Target, the bacterial ferredoxin-type protein NapF: MSNINQSRRRLFSRKKSSAIRPPWSNTDIEFTDICTRCDKCIQVCETQIIIRGDGGFPEISFADDECTFCKKCAQVCPEPIFIDTEQAPWELKAVVQESCLAYEGVWCQSCKDACDERAISFKLAIGQAPKPEINTDLCTGCGACAAPCPTNAIKLQSPNQ

Starting design, a 63-residue minibinder: PSKERKREIMKRAADAVVELIKKYRREGNYEKVRKLQEKKVRVYPKYFDPEEGRKIKYRLFNQ

A model of the two together, with the target as the first chain:
């Protein structure tokens, strides 16, 4: 266990919701302490993926659409929640769950087709069912692959610690 | 992807969903059918104009 790094990161993650906050949210602050729930970020979101979550606080849902990284949510927020939008928007990566159609025998490449970064490939393995493989170096966490997935097998999440 | 590209992707995804629904019905797993229909009938039609969206909704629900 990493005691020094874990002390700083555990304080922020020990109390943190599993909710995904809008891109460019400062992860060094407690979002719910600063956000006033004014709904401005929800209203400006081009793809309407920012929804009212627990406690009325904004969170991201990729169920219906993707993040376009348009920066409007960060620009409209009157509170000191967002970091410089020239920095990386978040650490989210797509993760393929066991419900993927590769295990069901139904032919599908929806996630690969939706990925503009070409981060998704299908890998055949001897003695194993082939499945999509995500290159996390190329994945932006935009969520474009999630809605097309017939079994909802794609989740967007930060690397676990 | 572009709006037109998204439509093509979602059309093919709907085909895959229909096949999956048929599979679940053959297996008698009607709870999975209901859950899949509820979610996809809400989401997939939004990518199309109203007429085509209604056709997609009909396809997904009437399996």
């Amino acid at each position: 266990m990493s005691n020094i790094n874990q002390s700083r990161r555990r304080l922020f993650s020990r109390k943190k919701s599993s909710a995904i906050r809008p891109p460019w949210s400062n992860t060094d602050i407690e979002f719910t302490d600063i956000c006033t729930r004014c709904d401005k970020c929800i209203q400006v979101c081009e793809t309407q993926i920012i929804i009212r979550g627990d406690g009325g606080f904004p969170e991201i849902s990729f169920a219906d659409d993707e993040c376009t990284f348009c920066k409007k949510c960060a620009q409209v927020c009157p509170e000191p929640i967002f970091i410089d939008t020239e920095q990386a928007p978040w650490e989210l990566k797509a993760v393929v769950q066991e419900s993927c159609l590769a295990y069901e025998g139904v032919w599908c490449q929806s996630c690969k087709d939706a990925c503009d970064e070409r981060a998704i490939s299908f890998k055949l393995a001897i003695g194993q069912a082939p499945k999509p493989e995500i290159n996390t170096d190329l994945c932006t966490g935009c969520g474009a692959c999630a809605a097309p997935c017939p079994t909802n097998a794609i989740k967007l999440q930060s690397p676990n610690q | 992807p572009s709006k037109e590209r998204k439509r093509e992707i979602m059309k093919r995804a709907a085909d895959a969903v229909v096949e999956l629904i048929k599979k679940y019905r053959r297996e008698g797993n009607y709870e999975k059918v209901r859950k899949l229909q509820e979610k996809k009938v809400r989401v997939y039609p939004k990518y199309f104009d109203p007429e085509e969206g209604r056709k997609i909704k009909y396809r997904l629900f009437n399996q």

The site on NapF combines a nonpolar patch around Ala114, Ala147, Pro148 and Pro150 with acidic residues: Asp64, Asp65 and Glu66 in one loop, plus Glu104, Asp113 and Asp116. Two binder helices face it. Every structure and verdict on binding here comes from computation, not experiment. Each trial edits the parent sequence, meaning the best design so far.

## Trial 1: I9Y+R42K

Q: Binder Ile9 rests against target Asp113, Ala114 and Pro148, and binder Arg42 forms a salt bridge with target Asp64. Which is predicted to bind more tightly, I9Y+R42K or the parent sequence?

A: The variant, so both edits carry forward. Tyr9 covers the same target residues, while Lys42 lets go of Asp64. Binder Arg5 gains a salt bridge to target Asp116. The larger ring may fill the patch better, though neither edit is tested alone.

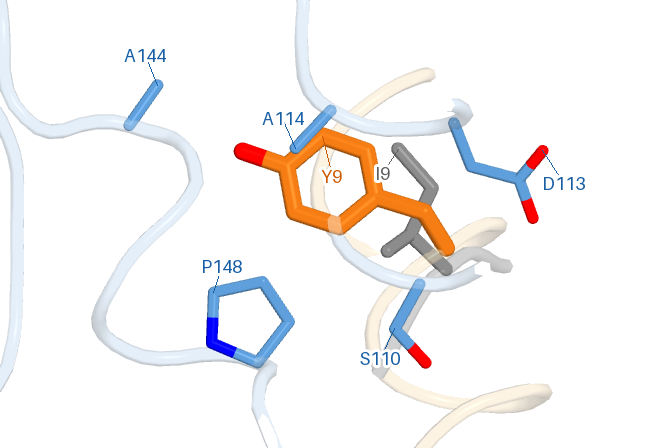
I9Y near target Asp113, Ala114 and Pro148, with the old side chain gray, the new one orange and target residues blue. In every panel, a dashed line is a polar contact in that particular model; the discussion ignores those that don't recur across predictions.

## Trial 2: A13S

Q: Binder Ala13, in the first helix, touches target Pro148. Does the A13S variant hold the target more tightly?

A: Seemingly not; its predicted grip stays similar, and Ala13 remains. Ser13 hydrogen-bonds to target Ser110 and the Pro148 backbone, perhaps only repaying the cost of taking a hydroxyl out of water.

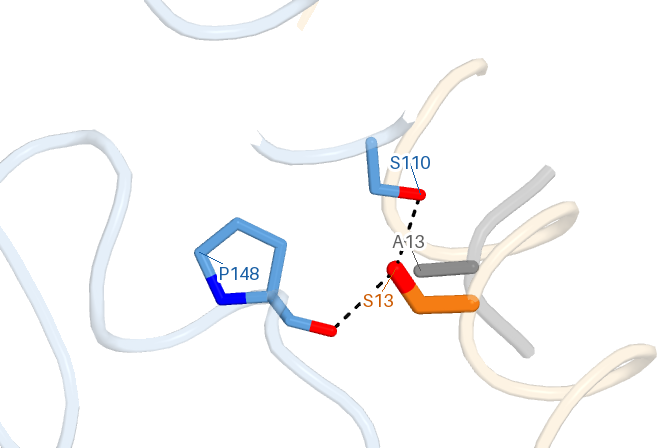
A13S with target Ser110 and Pro148.

## Trial 3: K39Q+Y47N

Q: In the binder's second helix, Lys39 grazes target Asn152 and Tyr47 hydrogen-bonds to the target's Asp64 backbone. Should I expect K39Q+Y47N to boost binding?

A: No, expect a steep decline. Neither new residue keeps hold of the target, and the binder shifts, its Met10 and Ala13 leaving target Pro148. Asparagine may be too short to replace tyrosine, but either edit could be responsible.

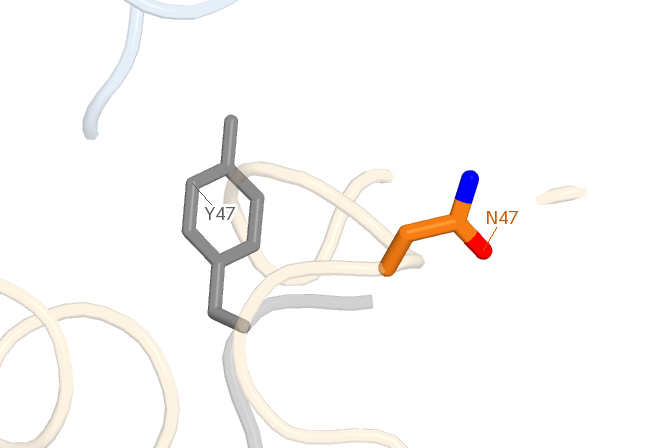
Y47N, with the old binder overlaid on the new pose and no target residue near enough to draw.

## Trial 4: K46H

Q: Binder Lys46 makes a salt bridge with target Asp64. Is K46H likely to reinforce the interaction?

A: No, it is predicted to undermine it. His46 touches and hydrogen-bonds to Asp64, but a mostly neutral ring probably suits this acidic loop less than a full positive charge does.

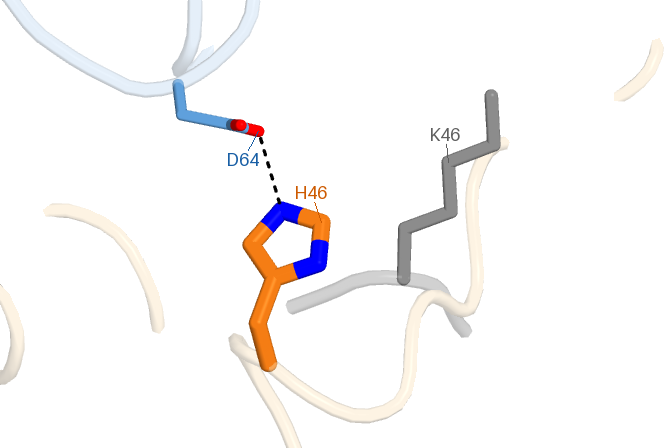
K46H with target Asp64, the old binder overlaid on the new pose.

## Trial 5: K40Y

Q: Binder Lys40 lies against target Pro150 and hydrogen-bonds to the target's Asn152 and the backbone of Ala147 and Cys149. Compare K40Y with the parent sequence: which is modelled to bind more tightly?

A: K40Y, which becomes the parent sequence. Tyr40 makes no lasting contact itself, but binder Lys39 takes over the backbone bonds and binder Leu36 meets target Pro150. The gain may come from this rearrangement, which keeps a lysine at the loop.

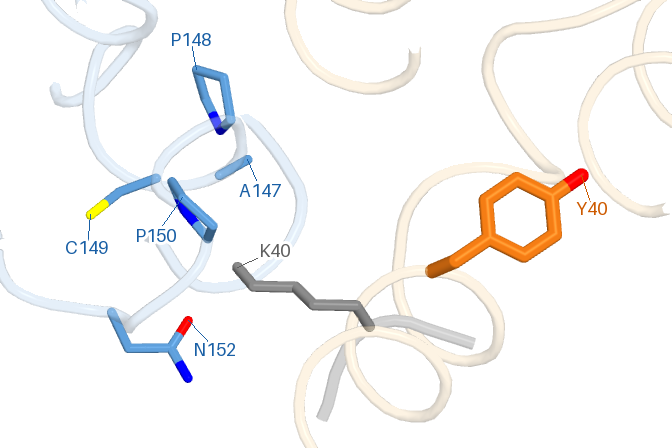
K40Y with target Ala147, Cys149, Pro150 and Asn152.

## Trial 6: E4R+Y9F+M10L

Q: Binder Glu4 has no regular partner. Binder Tyr9 hydrogen-bonds to target Glu66 and, with neighbouring Met10, covers the patch around target Pro148. Does E4R+Y9F+M10L hold on more tightly?

A: Seemingly not; its predicted grip loosens sharply, leaving no reliable placement. Phenylalanine lacks the hydroxyl for bonding to Glu66, which may matter, but the edits' effects cannot be separated.

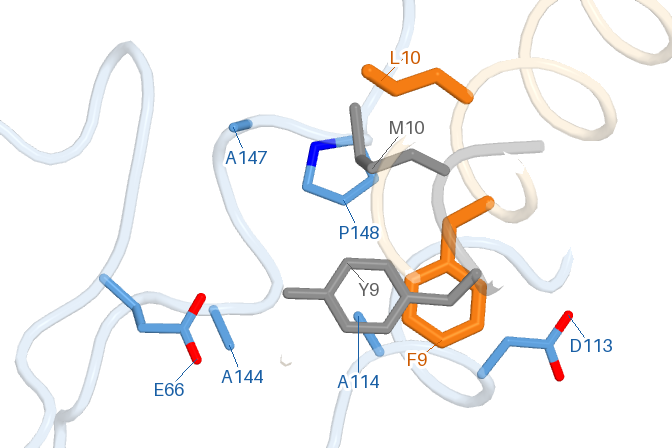
Y9F and M10L with target Glu66, Asp113, Ala147 and Pro148.

## Trial 7: K32R+K39L+K46R

Q: Binder Lys32 and Lys46 pair with target Glu104 and Asp65 respectively, while binder Lys39 hydrogen-bonds to target Ala147, Cys149 and Asn152. Should I expect a boost from K32R+K39L+K46R?

A: No, expect a large decline, with the binder's position uncertain. The arginines preserve charge, whereas leucine's side chain cannot hydrogen-bond, making K39L the leading but unproven suspect.

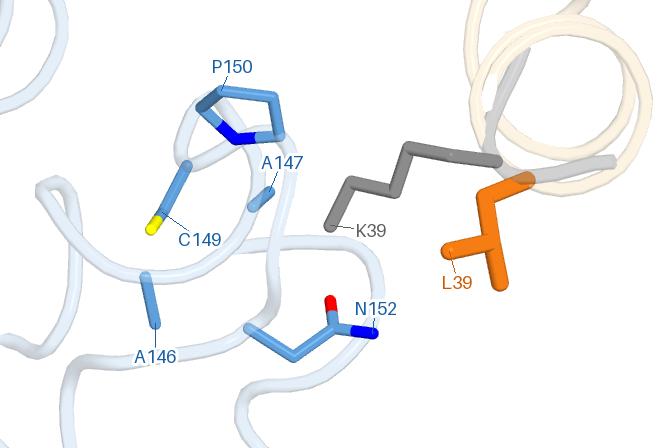
K39L overlaid on the earlier pose, with target Ala147, Cys149 and Asn152.

## Trial 8: Y24W+K39Q+V43I

Q: Binder Tyr24 hydrogen-bonds to target Glu104, binder Lys39 holds the loop around target Cys149, and binder Val43 brushes target Ala63, Asp64 and Ala147. Is Y24W+K39Q+V43I likely to reinforce the interaction?

A: No, the prediction is much weaker binding, without a dependable structure. Replacing Lys39 again accompanies a large loss, although the other edits may contribute.

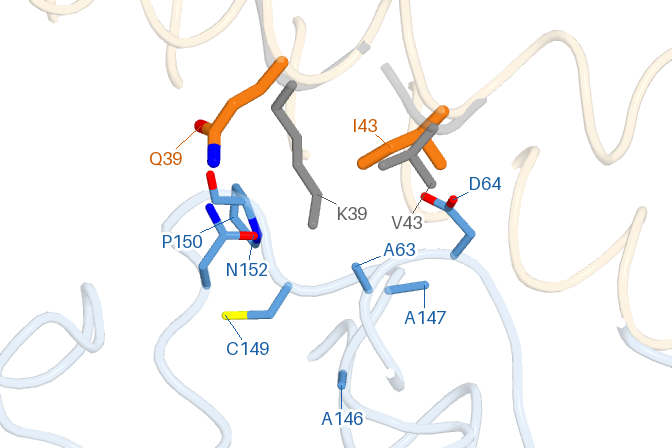
K39Q and V43I overlaid on the earlier pose, with target Asp64, Ala147, Cys149 and Asn152.

## Trial 9: A14L

Q: Binder Ala14, in the first helix, has no consistent contact with the target. Which is predicted to bind more tightly, A14L or the parent sequence?

A: The parent sequence, by far. The variant cannot be placed reliably, and the contacts do not explain why.

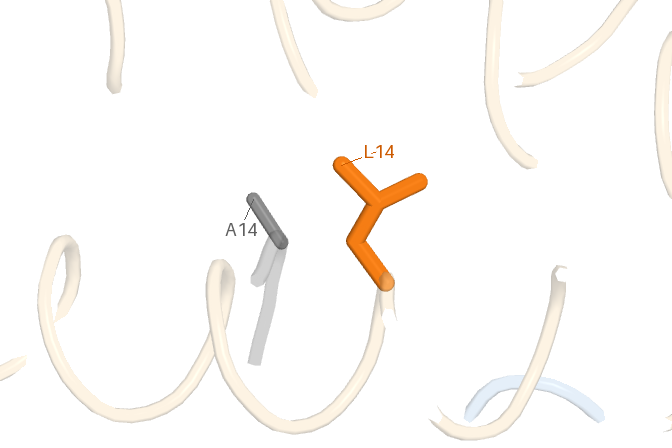
A14L, with no target residue near enough to draw.

## Trial 10: Y24I

Q: Binder Tyr24 reaches from the first helix to hydrogen-bond with target Glu104. Does Y24I hold the target more tightly?

A: Seemingly not; the modelled grip is far looser and the pose doubtful. Isoleucine is shorter and has no polar group, suggesting that tyrosine's reach and hydroxyl matter here.

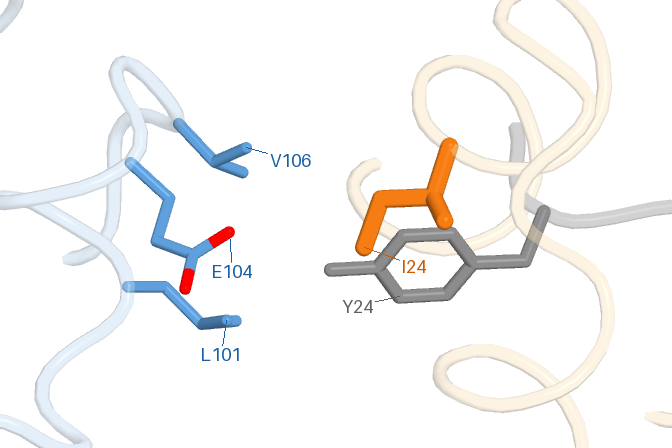
Y24I with target Leu101, Glu104 and Val106.

## Trial 11: Y9L+K46A

Q: Binder Tyr9 lies over target Asp113, Ala114 and Pro148 and bonds to target Glu66; binder Lys46 pairs with target Asp65. Should I expect Y9L+K46A to boost binding?

A: No, expect a severe decline, with no clear binding arrangement. Each edit removes a group that bonds to the acidic loop, so either or both could be to blame.

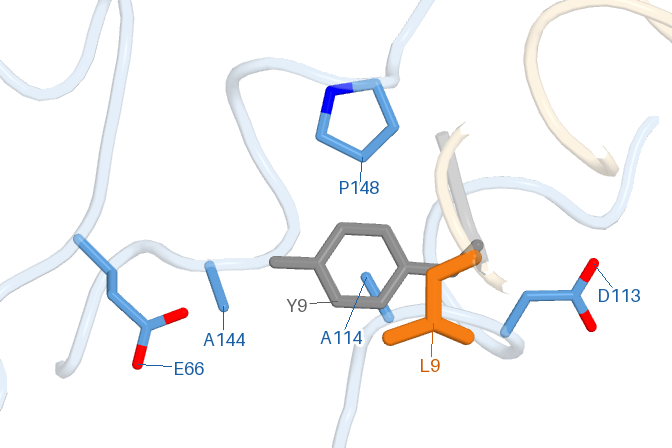
Y9L overlaid on the earlier pose, with target Glu66, Asp113, Ala114 and Pro148.

## Trial 12: V43A

Q: Binder Val43 only skims target Ala63, Asp64 and Ala147. Is the interaction likely to be reinforced by V43A?

A: No, it is predicted to be badly undermined. Ala43 makes no lasting contact. Despite some gains elsewhere, binder Lys32 loses target Glu104 and binder Lys39 loses the target's Ala147 backbone. Bulk at position 43 may help seat the second helix.

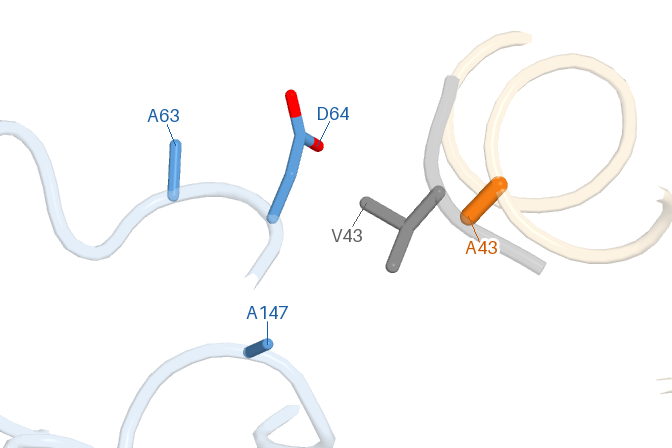
V43A with target Ala63, Asp64 and Ala147.

## Trial 13: K6N

Q: Binder Lys6 forms a salt bridge with target Asp65 and leans on target Glu66. Between K6N and the parent sequence, which is computed to bind more tightly?

A: The parent sequence, by a wide margin; the variant finds no convincing position. Short, neutral asparagine probably cannot replace lysine's reach and charge at the acidic loop.

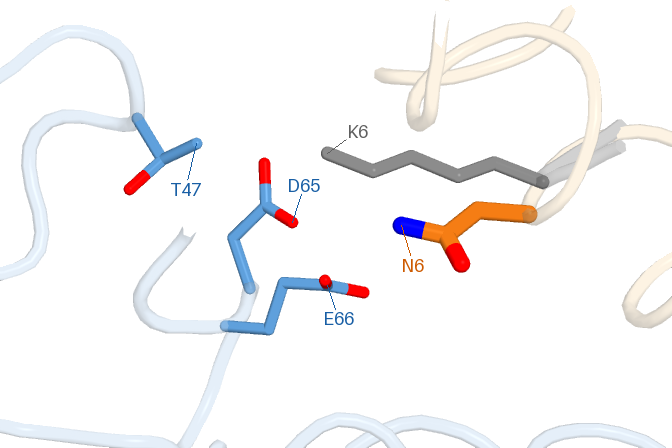
K6N overlaid on the earlier pose, with target Thr47, Asp65 and Glu66.

## Trial 14: R5L

Q: Binder Arg5 pairs with target Asp116 and hydrogen-bonds to the target's Asp113 backbone. Does R5L hold on more tightly?

A: Seemingly not; its predicted grip weakens greatly, and its placement is unresolved. Leucine's side chain can make neither bond, which likely explains the loss.

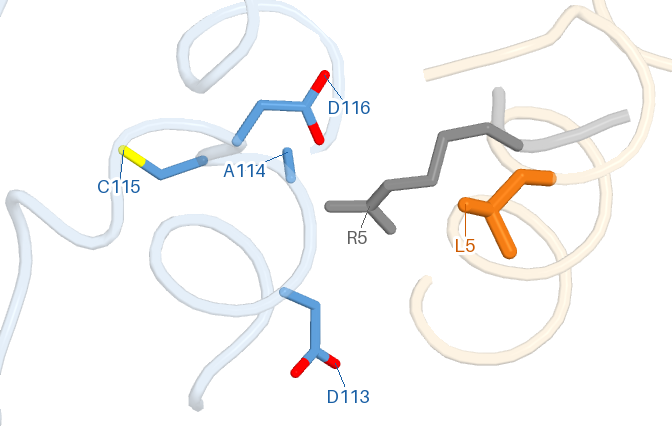
R5L overlaid on the earlier pose, with target Asp113 and Asp116.

## Trial 15: A16G+Y44F

Q: Binder Ala16 has no regular target partner, and binder Tyr44 just reaches target Pro148. Should I expect A16G+Y44F to boost binding?

A: No, expect a large drop and an uncertain pose. These sparse contacts explain little. Glycine may destabilize the first helix, or the tyrosine hydroxyl may matter more than it appears to.

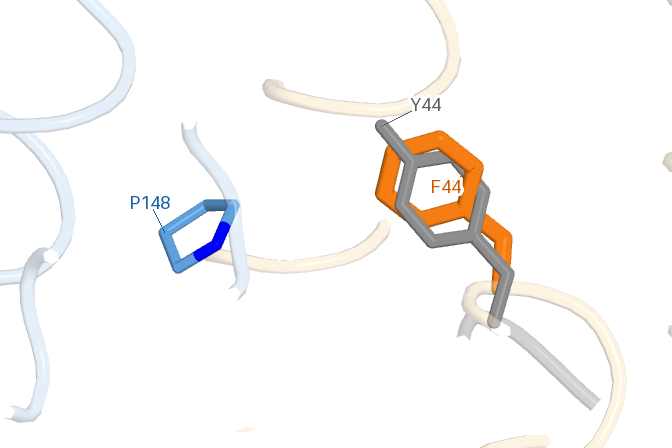
Y44F overlaid on the earlier pose, with target Pro148.

## Trial 16: R5Y+Y47Q

Q: Binder Arg5 bonds to target Asp113 and Asp116, and binder Tyr47 to the target's Asp64 backbone. Is R5Y+Y47Q likely to reinforce the interaction?

A: No, it is expected to weaken it greatly, and no trustworthy complex emerges. As with R5L, losing the positive charge may be enough, so the effect of Y47Q remains unclear.

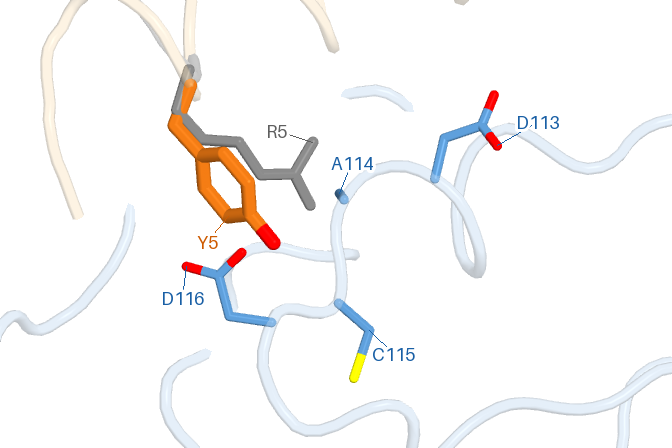
R5Y overlaid on the earlier pose, with target Asp113 and Asp116.

## Trial 17: A14L+V43I+P45R

Q: Binder Ala14 and Pro45 make no lasting target contacts, while binder Val43 grazes target Ala63, Asp64 and Ala147. Which is predicted to bind more tightly, A14L+V43I+P45R or the parent sequence?

A: The variant, and all three edits carry forward. Leu14 and Arg45 find no regular partners, and Ile43 brushes target Ala147 and Pro148. Binder Lys42 gains a salt bridge to target Asp64. Replacing proline may steady the second helix, and added positive charge may suit the acidic site, but no edit can be credited alone. A14L by itself was harmful, so its effect seems to depend on context.

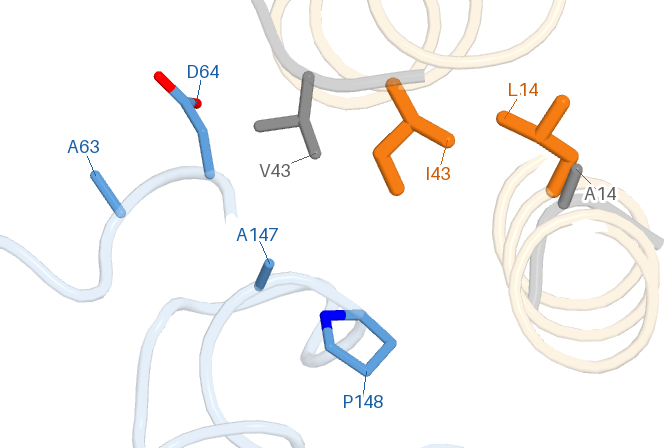
V43I and A14L with target Ala63, Asp64, Ala147 and Pro148.

## Trial 18: K42Y

Q: Binder Lys42 now forms a salt bridge with target Asp64. Does K42Y hold the target more tightly?

A: Seemingly not; its predicted grip loosens. Tyr42 hydrogen-bonds to Asp64, but that neutral contact probably offers less than the charge pair.

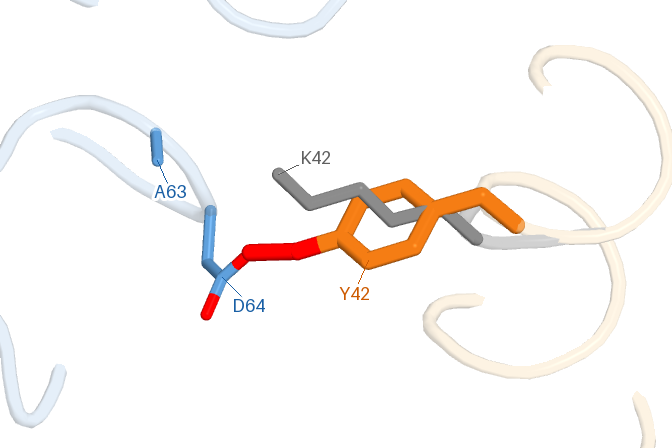
K42Y with target Ala63 and Asp64.

## What NapF wants from a binder

The best design carries I9Y+A14L+K40Y+R42K+V43I+P45R and is predicted to bind far better than the start, with a confidently modelled interface: PSKERKREYMKRALDAVVELIKKYRREGNYEKVRKLQEKYVKIYRKYFDPEEGRKIKYRLFNQ

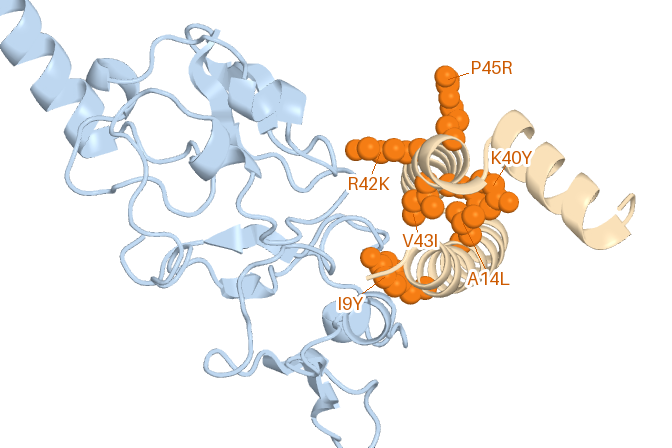
The final complex, with the target pale blue, the binder pale orange and side chains that differ from the start as orange spheres.

The predictions favor long, positive side chains facing the target's acids: binder Arg5 at Asp116, Lys6 and Lys46 at the loop around Asp65, and Lys42 at Asp64. They also favor a binder lysine, here Lys39, bonding to the target's Ala147 and Cys149 backbone.

Binder Tyr9, Met10 and Ala13 cover the patch around target Pro148, while binder Leu20 and Leu36 meet target Pro150. Tyrosine is favored at binder position 24 for its bond to target Glu104 and, less certainly, at 47 for the target's Asp64 backbone. Binder position 43 appears to need the bulk of valine or isoleucine.

The predictions argue against neutralizing those positive residues, shortening those tyrosines or shrinking position 43. Extra hydrogen bonds, as with A13S, need not help, and residues with little target contact can still change predicted binding greatly, so they are best judged together with the rest of the sequence.